# Antibody changes against a Marinimicrobia transcriptional repressor

The target was a transcriptional repressor from a Marinimicrobia bacterium, or possibly one domain of it.

Target sequence: MRYSHQREAIKKIVQNTNCHPTADWIYNQTKKIIPNISLGTIYRNLKRLEEEGEMNTIYDGNIARYDWNTESHDHLKCKECGDLVDVHLVQEEFTSKVKRKFKFDVDNVEMTVIGTCSKHA

Starting antibody Fv, numbered sequentially along each chain: VH: QVQLVQSGAEVKKPGASVKVSCKAFGYTFTDYFIHWVRQAPGQGLEWVGWIWIDLGYINYAQKFQGRVTMTRDTSISTAYMELSRLRSDDTAVYYCARAPLKNLNLALLDYWGQGTMVTVSS VL: DIQMTQSPSSVSASVGDRVTIACRASQSISNELNWYQQRPGKAPQLLIYAASTLHSGVPSRFSGSGSGTDFTLTINSLQPEDFATYYCQQSYGTPTTFGGGTKLEIK

Predicted complex (target, then binder):
């Protein structure tokens, strides 16, 4: 894919947050640096980053969130604020049990644990 | 140890230009923004602008738009601020300061240079 | 632009005193408020960021509080090295802006 200065800026902005942002959040932060950027440009660049394997899209209901950490992992979701926290919960015993009991080769596990974070408990 | 070392004091006439340098030590220069902040004698702090060292994006205070240019040379870890068409009210100490991209703290000025006195007089 | 108003503009106090400096923003800035100390003839130094988080190496006698529009810096048990000018700064909006400063002088 051709280098895009704006896409590199968007990528670095997402990489330097500790949340799984929405496109609207990314847009608002990017405008602080690139004031005339459009929301459409944000969507196009996020789509390009996903297509290149540099970013994943996570669906929280109908709302897309973006995850720059492309390694396999699980999430904790706070039902009060909607924050997603990266965790590693799935263990080899789980996937082995699925393979053994259901004759099913596991390619991937995506687990989201829904609860209340410490800020809202 | 993080350090920002600025060029020496300058005396200029009205209408001239000045270019102040800010050399960074002890950290990864491209991970940060460099801000420029000035302080007229006996006055408070006035923001001039910033440069994103890595990608070269700039933002200037409206008051300085058209008179200030911020650049950097990453090969020598040095940021520059050039102010043109100097007036007597540009007399001030000019500071560089860094701000992290981490956690989007774009204006958190955690380390400052020692300052460069620029005197504009007839 | 977001206006930052500091009060008082100066204060006289004695070693051992408790001093409080106020900073008010013209609109909500959440907790994106930083405090700097400037000793005479020196560059400013970061004291507090995110309204209440002490920068590394800052003594615990310094504290910050507030959110939204109203913020305070408190210095407990003043020391001789604390006589300086203090500035607040909002980092919420563009451009970033500073308060007018509070000069803390020895009585």
């Amino acid at each position: 894919m051709r280098y895009s200065h704006q896409r590199e800026a968007i990528k670095k902005i997402v990489q330097n947050t500790n949340c799984h942002p929405t496109a609207d959040w990314i847009y608002n932060q990017t405008k602080k640096i690139i004031p005339n950027i459009s929301l459409g440009t944000i969507y196009r660049n996020l789509k390009r980053l996903e297509e290149e394997g540099e970013m994943n899209t996570i669906y929280d209901g109908n709302i897309a969130r973006y995850d720059w950490n492309t390694e396999s992992h699980d999430h904790l979701k706070c039902k009060e604020c909607g924050d997603l926290v990266d965790v590693h919960l799935v263990q080899e015993e789980f996937t082995s049990k699925v393979k053994r009991k259901f004759k099913f080769d596991v390619d991937n596990v995506e687990m989201t644990v829904i609860g209340t974070c410490s800020k809202h408990a | 140890q993080v350090q920002l070392v600025q060029s020496g004091a300058e005396v200029k006439k009205p209408g001239a230009s000045v270019k102040v340098s800010c050399k960074a030590f002890g950290y990864t220069f491209t991970d940060y923004f460099i801000h420029w902040v000035r302080q007229a004698p006996g006055q408070g702090l006035e923001w001039v602008g910033w440069i994103w060292i890595d990608l070269g994006y700039i933002n200037y205070a409206q008051k300085f738009q058209g008179r200030v240019t911020m650049t950097r040379d990453t090969s020598i870890s040095t940021a520059y601020m050039e102010l043109s068409r100097l007036r007597s009210d540009d007399t001030a100490v000019y500071y560089c300061a860094r701000a992290p991209l981490k956690n989007l703290n774009l204006a958190l000025l955690d380390y400052w240079g020692q300052g460069t006195m620029v005197t504009v007089s007839s | 632009d977001i206006q930052m108003t500091q009060s008082p503009s100066s204060v006289s106090a004695s070693v051992g005193d408790r001093v409080t400096i106020a900073c008010r923003a013209s609109q909500s800035i959440s907790n994106e408020l930083n405090w700097y100390q400037q000793r005479p003839g020196k560059a400013p130094q970061l004291l507090i960021y995110a309204a209440s988080t002490l920068h590394s190496g800052v003594p615990s006698r310094f504290s910050g509080s507030g959110s939204g529009t109203d913020f305070t810096l408190t210095i407990n048990s003043l020391q001789p090295e604390d006589f300086a000018t203090y500035y607040c700064q909002q980092s919420y909006g563009t451009p970033t802006t500073f308060g007018g400063g509070t000069k803390l002088e020895i009585k």

All structures and binding effects here were model predictions, and experiments might show something different.

## Candidate 1

The change was S to G at position 91 of the light chain, in CDR-L3, where the serine had no consistent contact with the target. It was predicted to boost binding, and this candidate became the running best.

G91 only grazed target K32. Meanwhile, heavy L104 left target I13 and W25 for I33, and heavy L106 lost its contact with I33. Removing the serine side chain may have let the neighboring heavy loop settle differently, though the contacts gave no clear reason for the gain.

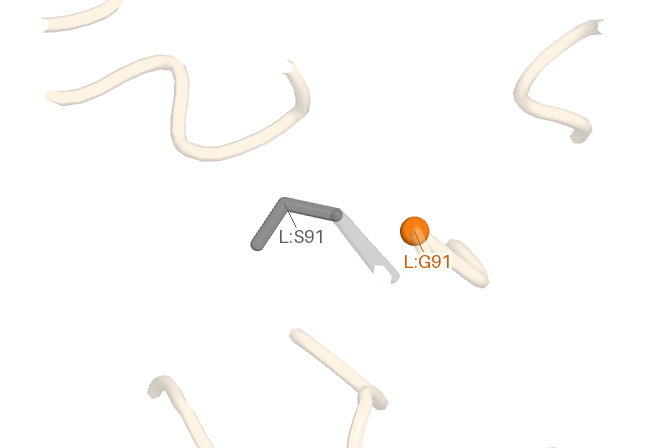
Light S to G at position 91, with the old residue gray and the new one orange; target residues, blue in close-ups, were too distant to draw. Throughout, dashed lines are the polar contacts of just the one model drawn; a bond that most other predictions lack is treated as absent in the text.

## Candidate 2

Heavy position 107, in CDR-H3, went from A to M. The alanine had made no lasting contact with the target. The predicted effect was negative, and A107 stayed.

Methionine did not engage the target either, while heavy L104 traded target I33 for I13. The extra bulk may have disturbed the loop indirectly.

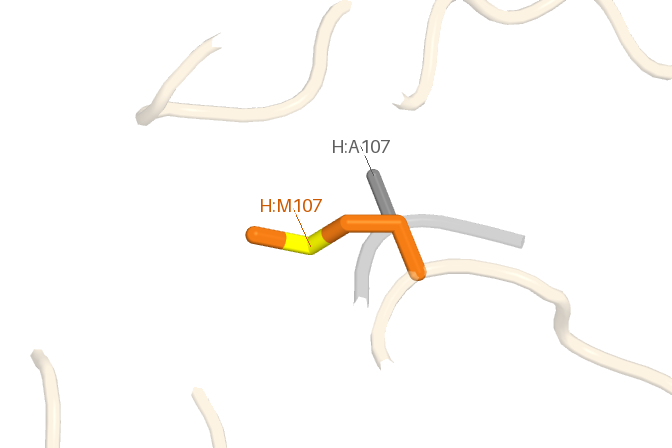
Heavy A to M at position 107, with no target residue near enough to show.

## Candidate 3

In the running best, heavy L106 just brushed target K32. Changing L to D at position 106 was predicted to diminish binding sharply, so leucine was kept.

The complex could not be modelled with confidence. Although aspartate can pair with lysine, the loop may have needed a nonpolar side chain here to hold its shape.

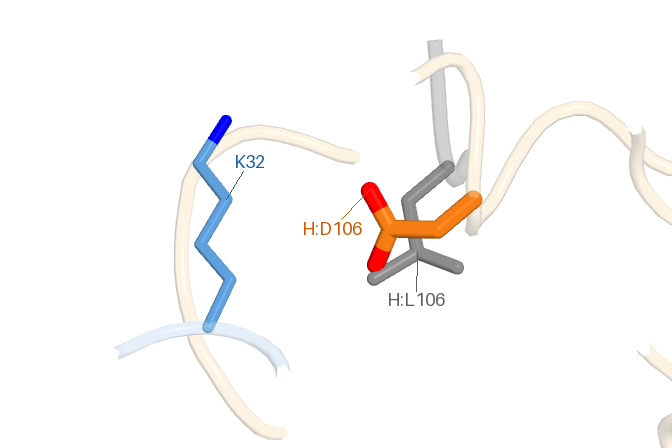
Heavy L to D at position 106, beside target K32.

## Candidate 4

This candidate changed N to T at position 103 of the heavy chain. N103 had formed a backbone-to-backbone hydrogen bond with target N16 and also bonded to the backbone of target N18. The change was predicted to be harmful and was dropped.

T103 kept the N16 bond, which needs no particular side chain, but lost the one to N18. Heavy L104 returned to target I13 and W25, and heavy L106 replaced it on I33. Threonine's shorter polar group probably could not stand in for the amide.

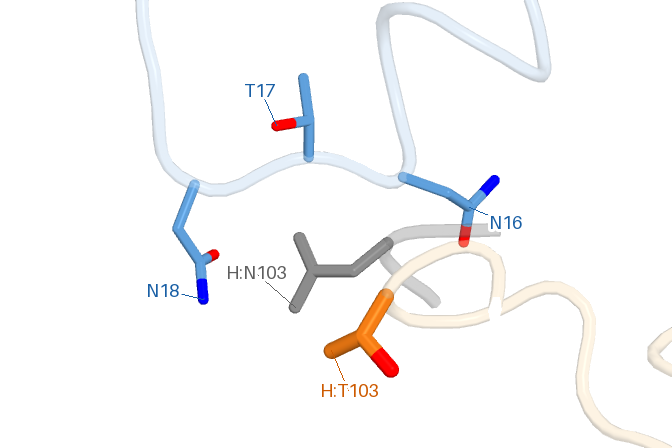
Heavy N to T at position 103, with target N16, T17 and N18.

## Candidate 5

Heavy W52, in CDR-H2, lay against target A9, K12 and I33. With W to E at position 52, the predicted effect was strongly negative, and the running best stood.

No reliable arrangement of the complex emerged. Glutamate offered a charge opposite to K12, but likely could not replace a broad ring covering nonpolar surface on neighboring helices.

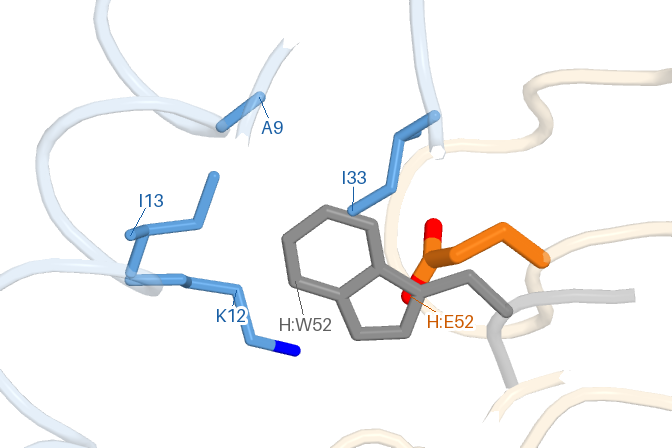
Heavy W to E at position 52, among target A9, K12, I13 and I33.

## Candidate 6

Next came W to M at position 52, replacing the same heavy-chain ring that spanned target A9, K12 and I33. This was predicted to diminish binding, and tryptophan remained.

M52 reached only I33, and heavy D54 and L55 both stopped packing against target K12. Being nonpolar may have made methionine less costly than glutamate, but it seemed too narrow to support the whole patch.

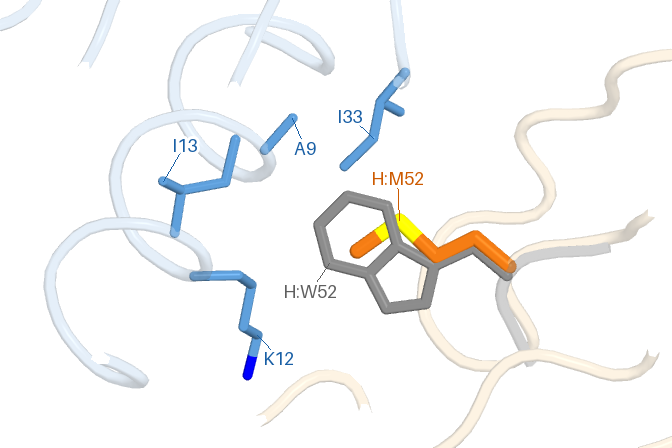
Heavy W to M at position 52, with target A9, K12, I13 and I33.

## Candidate 7

Light T94, in CDR-L3, had only glancing contact with target K32. Changing T to I at position 94 was predicted to be harmful, so it was not carried forward.

I94 did rest more fully against K32. Heavy L104 also moved from target I33 to I13 and W25, while heavy L106 regained I33. The added contact was not enough, perhaps because a polar neighbor better suited the lysine's charged tip.

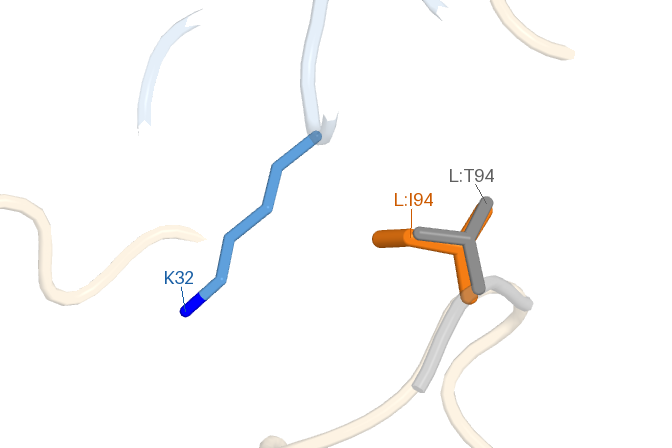
Light T to I at position 94, beside target K32.

## Candidate 8

The change was F to Y at position 33 of the heavy chain, where the CDR-H1 phenylalanine sat against target I33. It was predicted to be very harmful, and F33 was retained.

The antibody's placement became uncertain. Tyrosine adds only a hydroxyl, which suggested that this site had no room or no hydrogen-bond partner for one.

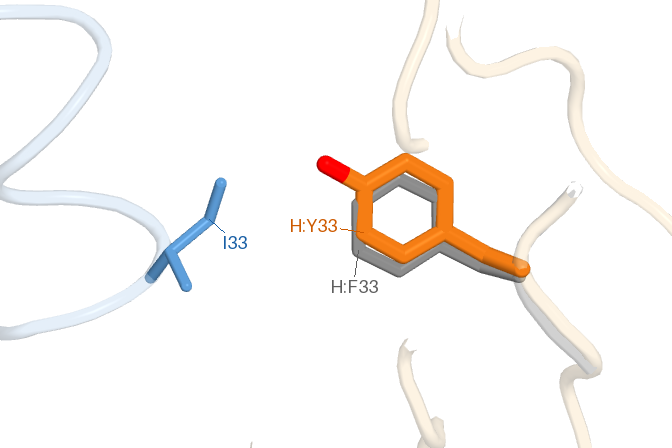
Heavy F to Y at position 33, next to target I33.

## Candidate 9

Heavy Y57, in CDR-H2, hydrogen-bonded to the backbone of target H5 and touched H5, A9, I33 and I34. Changing Y to Q at position 57 had a large negative predicted effect, leaving the running best in place.

There was no dependable structure to inspect. Glutamine can form hydrogen bonds, but probably lacked the aromatic surface needed to lie across these residues.

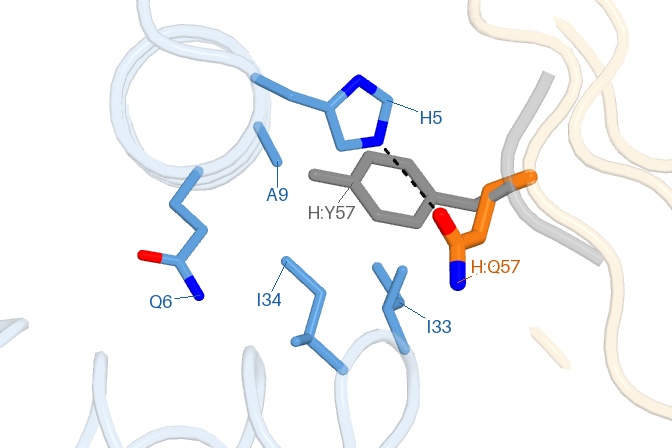
Heavy Y to Q at position 57, among target H5, Q6, A9, I33 and I34.

## Candidate 10

This candidate carried N to Y at position 103, replacing the heavy-chain asparagine bonded to the backbones of target N16 and N18. Binding was predicted to diminish, so N103 stayed.

Y103 preserved the N16 bond and leaned on N18 without bonding to it. Heavy L104 and L106 shifted as in candidate 4, and heavy F33 lost contact with target I33. The new packing apparently did not make up for the losses.

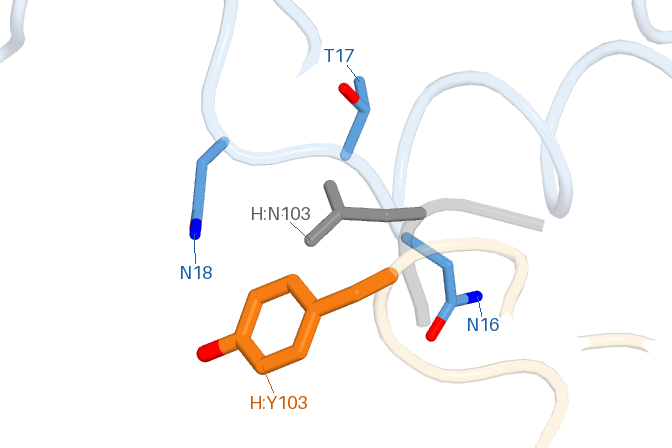
Heavy N to Y at position 103, near target N16, T17 and N18.

## Candidate 11

Heavy N103, with its bonds to target N16 and N18, was changed again, from N to F. The predicted effect was negative, and the change was discarded.

Like tyrosine, F103 kept the N16 bond and exchanged the N18 bond for packing. Heavy L104 moved to target I13, and heavy L106 took over I33. Heavy F33 kept its contact this time, making the missing N18 bond a more plausible shared cause.

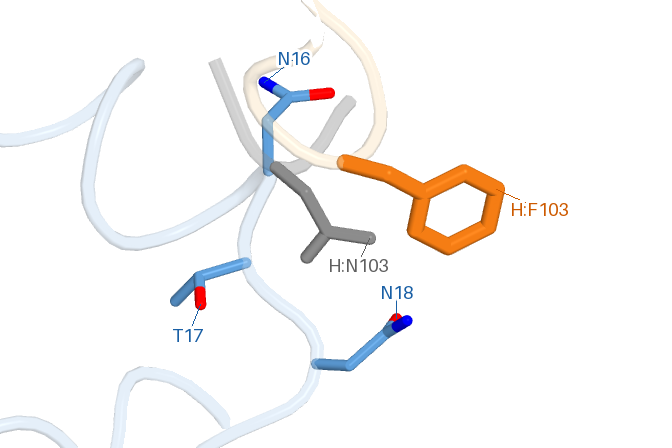
Heavy N to F at position 103, alongside target N16, T17 and N18.

## Candidate 12

Heavy L55, in CDR-H2, nestled against target H5, E8, A9 and K12, and its backbone hydrogen-bonded to H5. Changing L to F at position 55 was predicted to diminish binding greatly, and leucine was kept.

The model gave no trustworthy binding geometry. A larger, rigid ring may not have fitted the helix face that leucine followed closely.

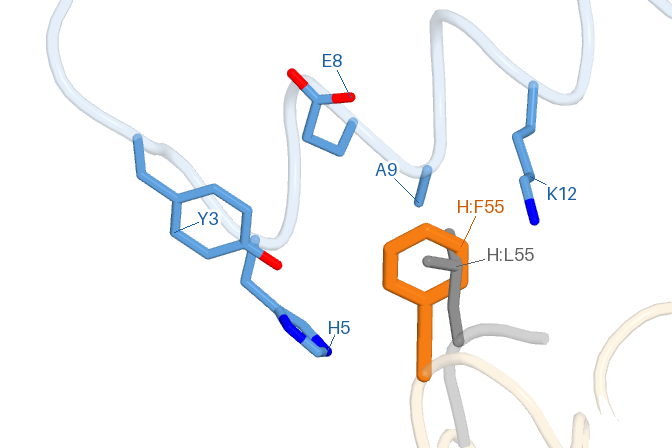
Heavy L to F at position 55, with target Y3, H5, E8, A9 and K12.

## Candidate 13

The change was N to D at position 103 of the heavy chain, the residue linked to the backbones of target N16 and N18. It was predicted to be harmful and was set aside.

D103 held only the N16 bond, and heavy L104 and L106 rearranged as in candidate 4. Aspartate has nearly asparagine's shape, so the loss of the amide's hydrogen-bond donor, or the added negative charge, was a likelier cause than size.

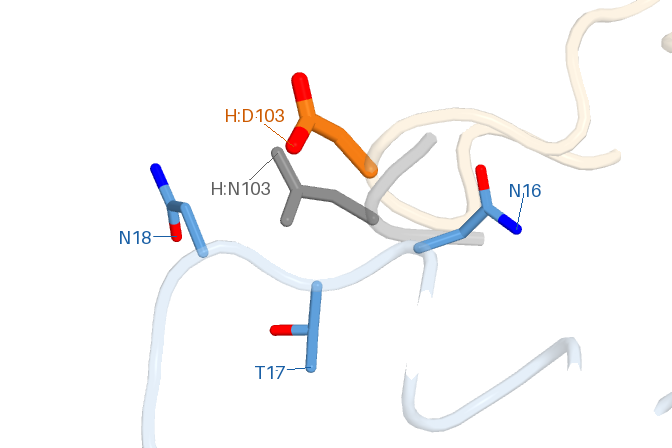
Heavy N to D at position 103, with target N16, T17 and N18.

## Candidate 14

Heavy N105, in CDR-H3, had no persistent contact with the target. Changing N to R at position 105 was predicted to boost binding greatly, and this candidate, still carrying light G91, became the running best.

R105 made no stable target contact either. Heavy L104 moved from target I33 to I13 and W25, and heavy L106 regained I33. The same shift had appeared in poorer candidates, so the contacts did not explain the gain. An effect on loop shape or longer-range electrostatics was possible.

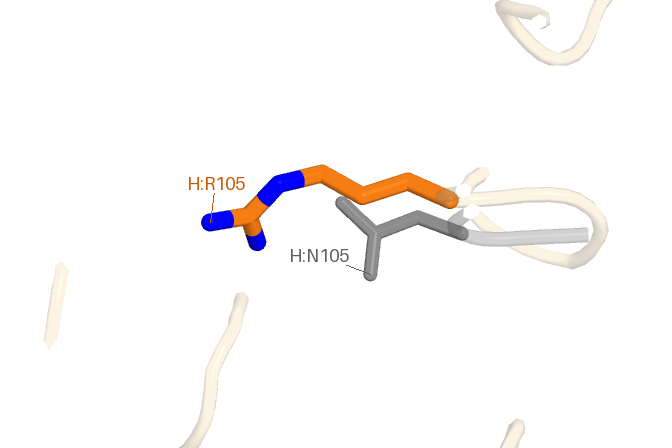
Heavy N to R at position 105, with no target residue close enough to draw.

## Candidate 15

In the new running best, heavy Y57 bonded to the backbones of target H5 and Q6 and lay against H5, I33 and I34. For Y to V at position 57, the predicted effect was strongly negative, and tyrosine stayed.

V57 touched only target M1. Heavy N103 gained hydrogen bonds to target T17 and the N18 backbone, heavy L104 swapped W25 for I33, and heavy L106 lost I33. As with glutamine, the likely problem was losing a ring that combined broad packing with a far-reaching hydroxyl.

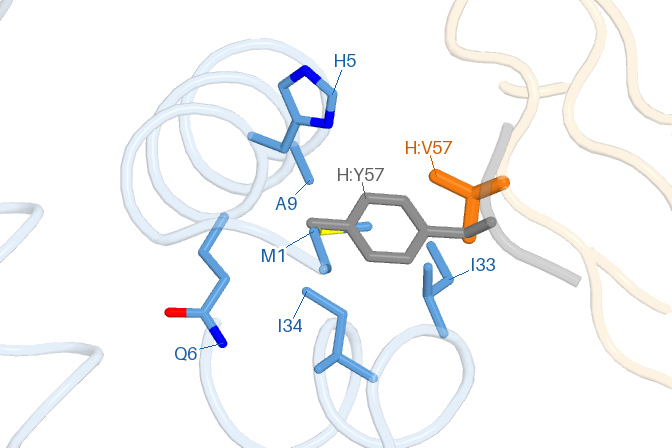
Heavy Y to V at position 57, with target M1, H5, Q6, A9, I33 and I34.

## The resulting design

The best design overall was candidate 14: VH: QVQLVQSGAEVKKPGASVKVSCKAFGYTFTDYFIHWVRQAPGQGLEWVGWIWIDLGYINYAQKFQGRVTMTRDTSISTAYMELSRLRSDDTAVYYCARAPLKNLRLALLDYWGQGTMVTVSS VL: DIQMTQSPSSVSASVGDRVTIACRASQSISNELNWYQQRPGKAPQLLIYAASTLHSGVPSRFSGSGSGTDFTLTINSLQPEDFATYYCQQGYGTPTTFGGGTKLEIK

It combined S to G at light position 91 with N to R at heavy position 105. Together these were predicted to boost binding greatly over the start, with moderate confidence in the modelled interface.

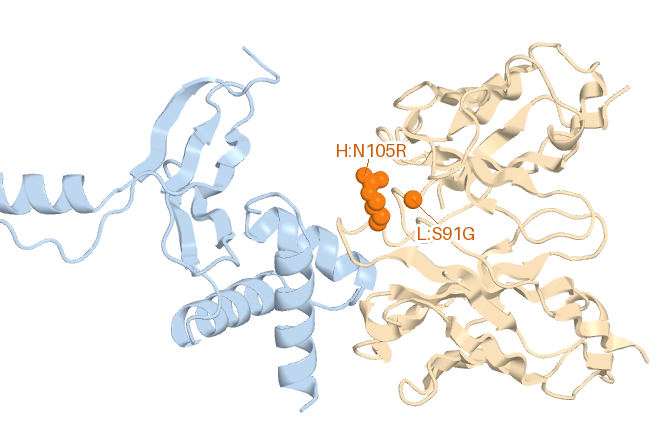
The whole final complex, with the target pale blue, the antibody pale orange, and the changes at light 91 and heavy 105 as orange spheres.

## What the predictions favored

The predictions favored a heavy-chain interface gathered around target I33, which met heavy F33, W50, W52, Y57 and L106. Among the residues tried, heavy 33 did best with a ring lacking a hydroxyl, 52 with a broad aromatic, 57 with tyrosine's ring and hydroxyl, and 106 with a nonpolar side chain. Along the target helix from H5 to K12, leucine suited heavy 55, while heavy D54 formed a salt bridge with K12.

In CDR-H3, heavy L101 touched target N16, and heavy L104 covered I13, W25 and Q29. Like heavy W50 and D54, they were never varied. Asparagine was preferred at heavy 103, although the final design kept only its backbone bond to target N16, so the N18 bond did not appear essential.

The predicted gains came from glycine at light 91 and arginine at heavy 105, positions with little or no direct contact. The predictions argued against shrinking heavy W52 or Y57, enlarging heavy F33, L55 or A107, placing acids at heavy 52, 103 or 106, and adding nonpolar bulk at heavy 103 or light 94 merely to gain contact.